User: The target is the HTH TFE/IIEalpha-type domain of transcription factor E from Pyrobaculum arsenaticum.

Target sequence: MKDAYLYVVEKSVAWEFDSPEYGRLARKIVELLYERKEDLTDDRIAILLNISTAETRRILQYLMKLNLIGVRKKTTEDYRIEYAWYVDDEIIR

Starting nanobody: QLQLVESGGGLVQAGGSMRLSCAASRNIDDESVGWHRQAPGKQRELVAKIWIGRTRYADSVKGRFTISRDNTKNTVYLQMNSLKVEDTAVYYCAAIDTDYNAQYWGQGTQVTVSS

Advisor: All structures and binding effects discussed here are predictions, not measurements.

User: Numbering each chain sequentially, is the nanobody with D30V, T55V and A102I a stronger binder than the start?

Advisor: No, it is predicted to be weaker. Neither design docks reliably, so contacts offer no explanation. The start remains the current lead.

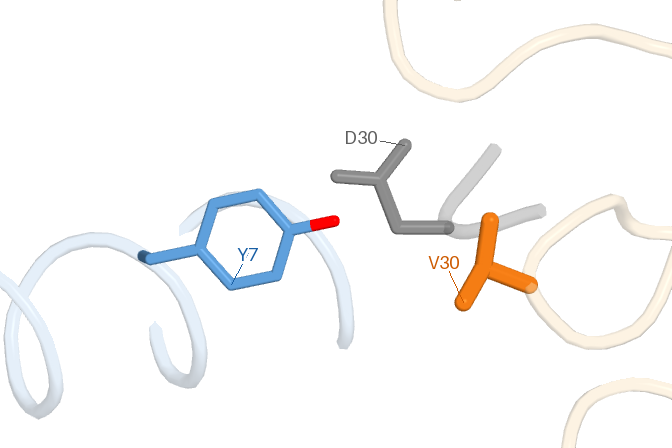
D30V near target Tyr7, with the old side chain gray, the new one orange and target residues blue. Dashes in these pictures mark polar contacts in a single prediction; the text follows the consensus of the predictions, so the two can differ.

User: Will E31D, R54I and Y100F let the binder engage the target more strongly?

Advisor: No, less strongly, as modelled. The binding geometry is still uncertain, and no single replacement can be blamed.

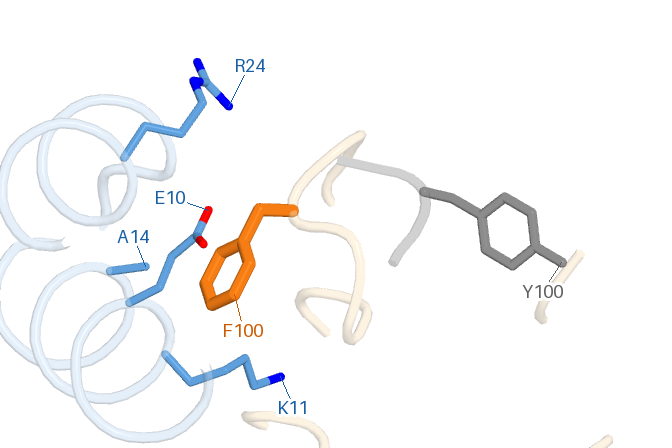
Y100F with target Glu10, Lys11, Ala14 and Arg24, the old binder overlaid on the new pose.

User: Assume S32I is introduced. Is binding predicted to drop?

Advisor: No, it's predicted to rise. With serine at this CDR1 position the binder has no settled placement; with isoleucine it does, and Ile32 rests against target Ala14 and Trp15. A branched hydrocarbon probably covers this nonpolar patch of helix better than a small hydroxyl side chain. This design becomes the current lead.

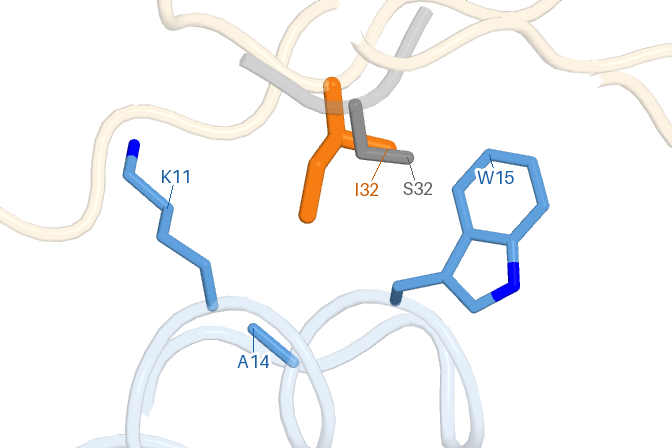
S32I with target Lys11, Ala14 and Trp15.

User: Can you tell me whether R54L damages the interface?

Advisor: Yes, predicted binding suffers. Both arginine and leucine at this CDR2 position lie against target Trp15, and the binder even adds contacts with target Tyr7 and Ser12. Arginine may suit the aromatic ring better because it can offer a cation-pi attraction.

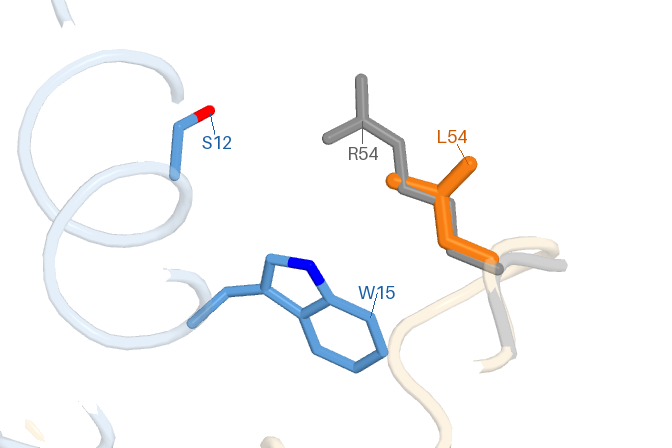
R54L with target Ser12 and Trp15.

User: Does D30M push affinity up or down?

Advisor: Neither direction, the predictions suggest. In CDR1, Asp30 has a backbone hydrogen bond to target Lys11; Met30 instead makes one to target Tyr7 and leans against it. Binder Ile32 and Trp51 gain contacts while Ile96, Thr98 and Asn101 lose some, perhaps an even trade. Asp30 stays.

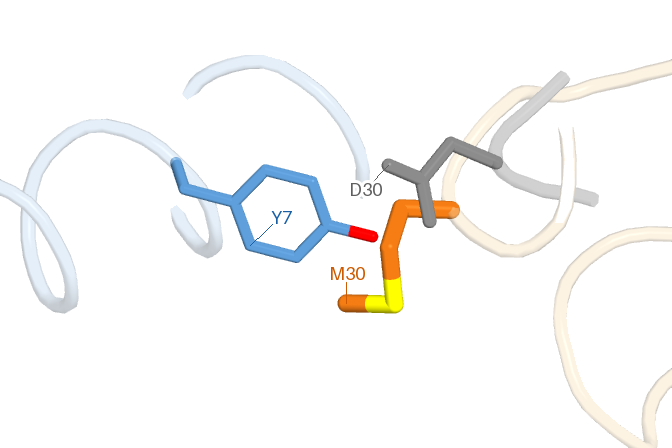
D30M beside target Tyr7.

User: Is the design with T55I, A102K and Q103K a stronger binder than the current lead?

Advisor: Yes, it is computed to be stronger. Before and after, CDR2 position 55 only grazes target Trp15, while CDR3 positions 102 and 103 skim target Pro20, with 103 also near Asp18. Added positive charge may complement that aspartate, though this design cannot separate the replacements. All three enter the current lead.

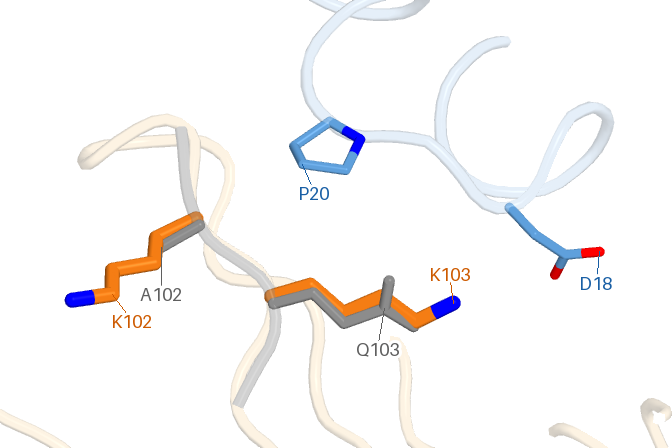
Q103K and A102K with target Asp18 and Pro20.

User: Will K49Y, T98K and N101F make the binder engage more strongly?

Advisor: No, predicted binding is far weaker, and the binder no longer docks reliably. In the current lead, Lys49 of CDR2 forms a salt bridge with target Asp18 and a hydrogen bond to the Trp15 backbone. In CDR3, Thr98 hydrogen-bonds to target Lys11 and Arg24, and Asn101 to the target's Glu21 backbone. Disrupting this polar network plausibly explains the loss, but each replacement's share is unknown.

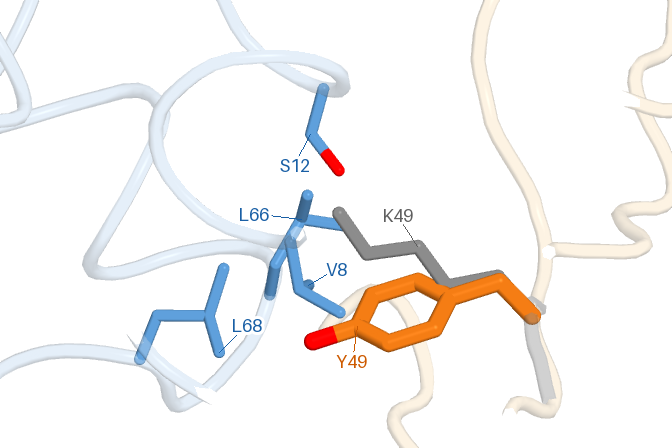
K49Y with target Val8, Ser12, Leu66 and Leu68, the old binder overlaid on the new pose.

User: Suppose K103Q restores the original glutamine. Is binding predicted to drop?

Advisor: Yes, it's predicted to drop. Either residue only brushes target Asp18 and Pro20, but binder Thr98 loses its backbone hydrogen bond to target Arg24. This reversal suggests that Lys103 contributes to the earlier gain, possibly through longer-range attraction to Asp18.

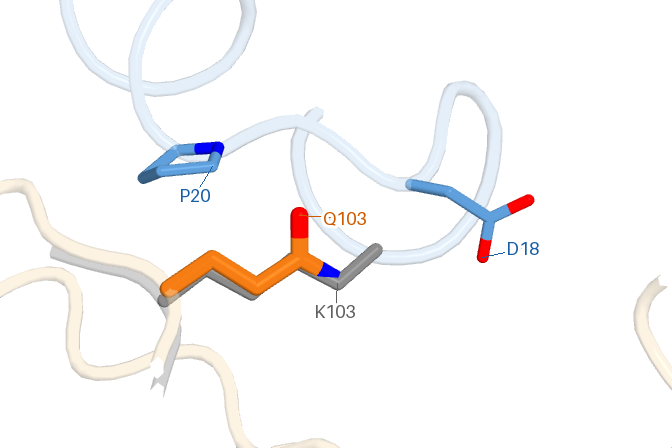
K103Q with target Asp18 and Pro20.

User: Does R54L damage the interface when made in the current lead?

Advisor: Yes, binding is again expected to suffer. Leucine keeps the contact with target Trp15. Binder Asp30 gains a salt bridge to target Lys11, while binder Asn101 loses its bond to target Glu21. These side effects differ from last time, which points toward the loss of arginine itself.

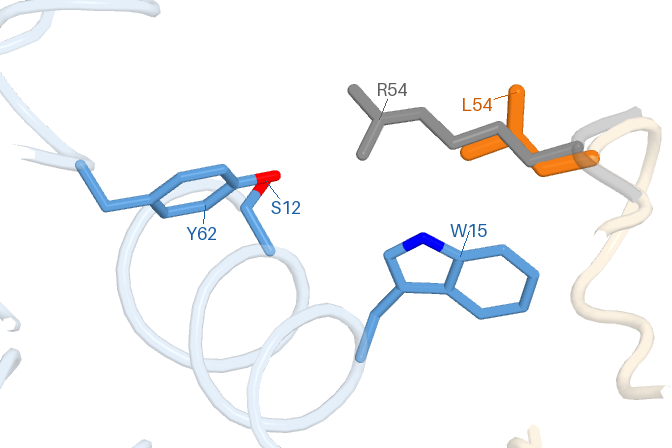
R54L with target Ser12, Trp15 and Tyr62.

User: In your opinion, does R54I move affinity up or down?

Advisor: Down, by prediction. Isoleucine also meets target Trp15, and binder Asn101 gains contact with target Glu21. Two aliphatic residues now fall short of Arg54, so hydrophobic contact alone seems insufficient here.

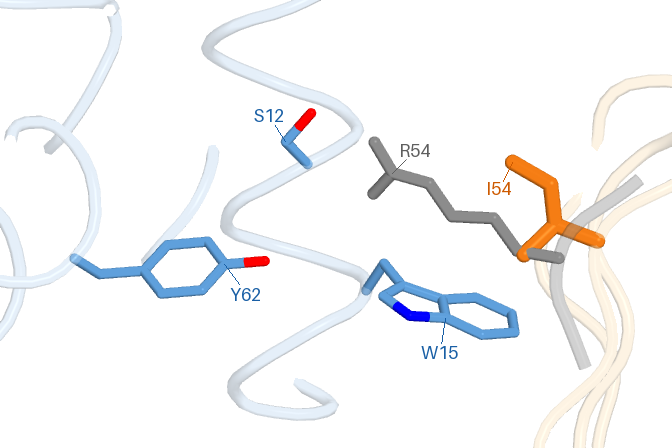
R54I with target Ser12, Trp15 and Tyr62.

User: Is the K103W variant a stronger binder than the current lead?

Advisor: No, it is modelled as equivalent. Tryptophan settles against target Pro20, which lysine hardly reaches. Elsewhere, bonds to target Tyr7 appear while contacts with Glu10 and Asp18 disappear. Added packing may compensate for the lost charge. Lys103 is kept.

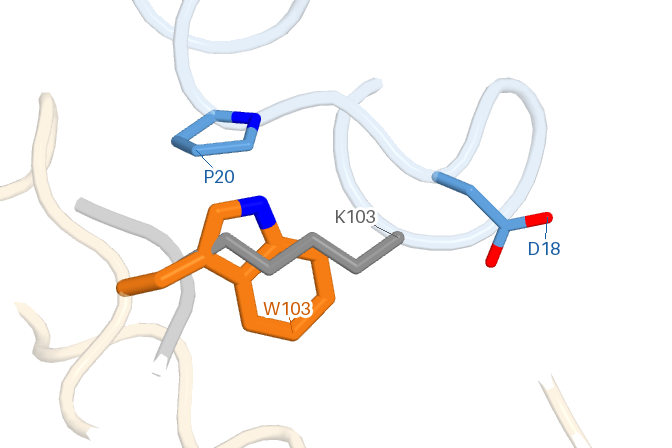
K103W with target Asp18 and Pro20.

User: Will E31D, R54L and K103R let the binder hold the target more strongly?

Advisor: No, far less strongly in the prediction. Glu31 in CDR1 forms a salt bridge with target Lys11, whereas the shorter Asp31 makes no lasting contact. Leu54 still meets target Trp15, and Arg103 gains a salt bridge and hydrogen bond with target Asp18. R54L is unfavorable alone, and the lost bridge may add to that, but neither other replacement is isolated.

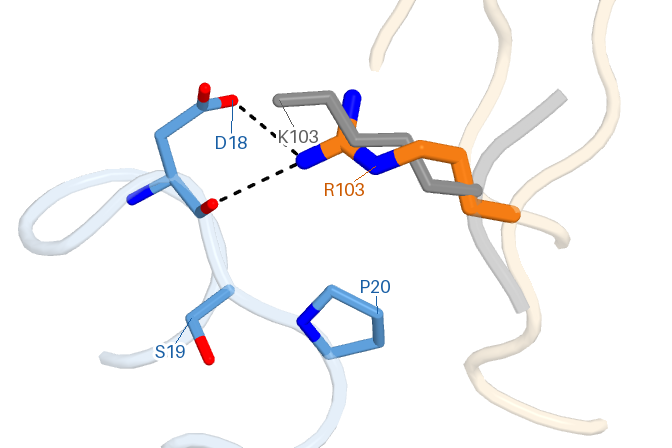
K103R with target Asp18, Ser19 and Pro20.

User: Assume N101S is introduced. Is binding predicted to fall?

Advisor: No, it's predicted to stay level. Binder Asn101 touches target Pro20 and Arg24 and bonds to the Glu21 backbone. Serine instead hydrogen-bonds to Arg24, which may offset the losses, including binder Thr98's bond to that arginine. The current lead keeps Asn101.

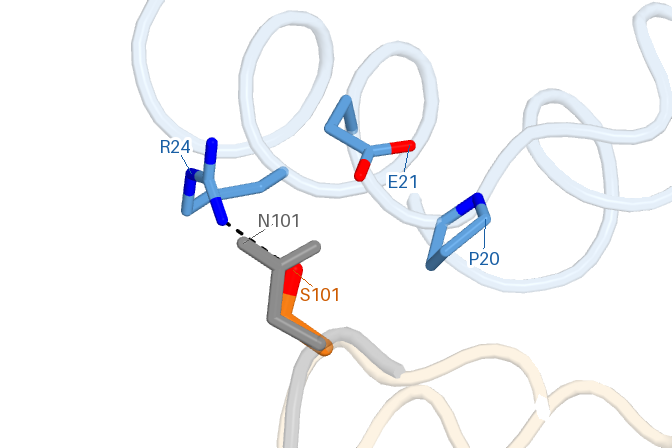
N101S with target Pro20, Glu21 and Arg24.

User: Can you tell whether T98Y harms the interface?

Advisor: Yes, computed binding suffers greatly. Binder Thr98 fits against target Glu10 and Lys11, hydrogen-bonds to Lys11 and reaches Arg24 through its backbone. Tyrosine lies against target Tyr7 and Lys11 with neither bond, and binder Ile96 leaves target Asp18. The ring is probably too bulky for this polar site.

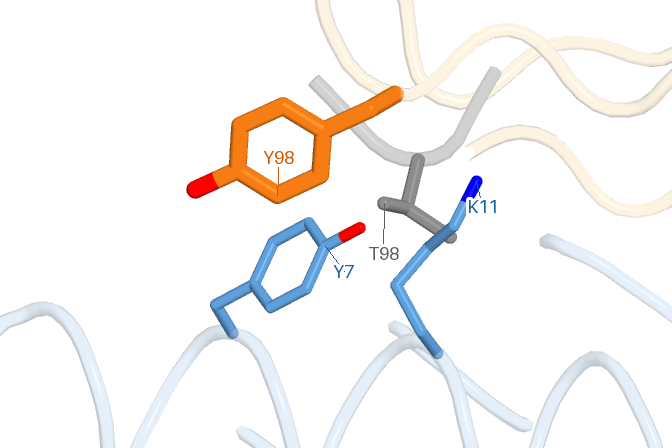
T98Y with target Tyr7 and Lys11, the old binder overlaid on the new pose.

User: Does Y100R push affinity up or down?

Advisor: Up, as predicted. Neither residue at this CDR3 position keeps steady contact with the target, so the effect looks indirect: binder Asp30 gains a salt bridge with target Lys11, and binder Asp99 a backbone hydrogen bond to target Arg24. Arginine may change how the loop sits. This design becomes the current lead.

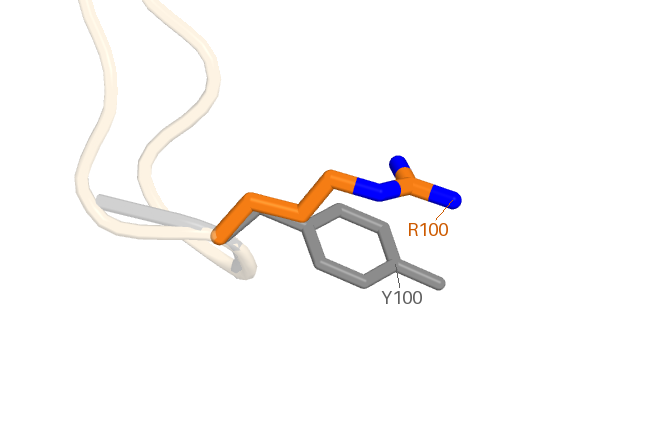
Y100R, with no target residue close enough to draw.

User: Which design is best overall, and what does this target want from a binder?

Advisor: The best carries S32I, T55I, Y100R, A102K and Q103K. It has a confidently modelled interface and is predicted to bind far better than the start.

Final sequence: QLQLVESGGGLVQAGGSMRLSCAASRNIDDEIVGWHRQAPGKQRELVAKIWIGRIRYADSVKGRFTISRDNTKNTVYLQMNSLKVEDTAVYYCAAIDTDRNKKYWGQGTQVTVSS

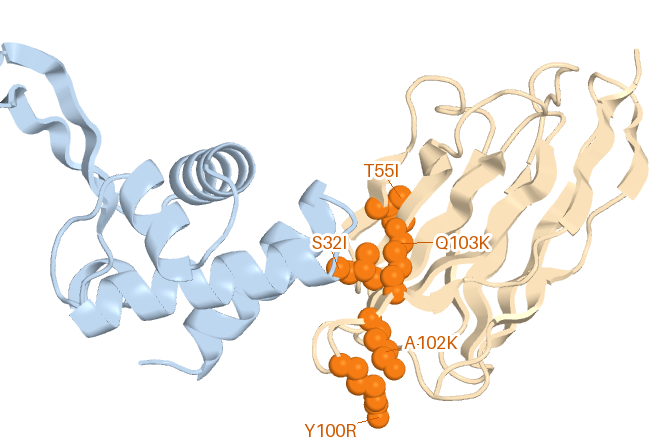
The final complex, with the target pale blue, the binder pale orange and side chains changed from the start as orange spheres.

The predictions favor covering target Trp15 with a hydrophobic Ile32, an aromatic Trp51 and arginine at binder position 54. Around them sit complementary charges: binder Asp30 pairs with target Lys11, binder Lys49 with target Asp18, and binder Arg56 with target Glu16. In CDR3, nonpolar Ile96 lies along target Asp18 to Pro20. The roles of Trp51, Arg56 and Ile96 rest on modelled contacts alone.

Elsewhere in CDR3, the predictions favor compact, hydrogen-bonding threonine at 98, arginine at 100, a small polar residue at 101, and lysine or tryptophan over glutamine at 103. They disfavor leucine or isoleucine at 54, tyrosine at 98, and combined replacements that remove the salt bridges of binder Glu31 or Lys49.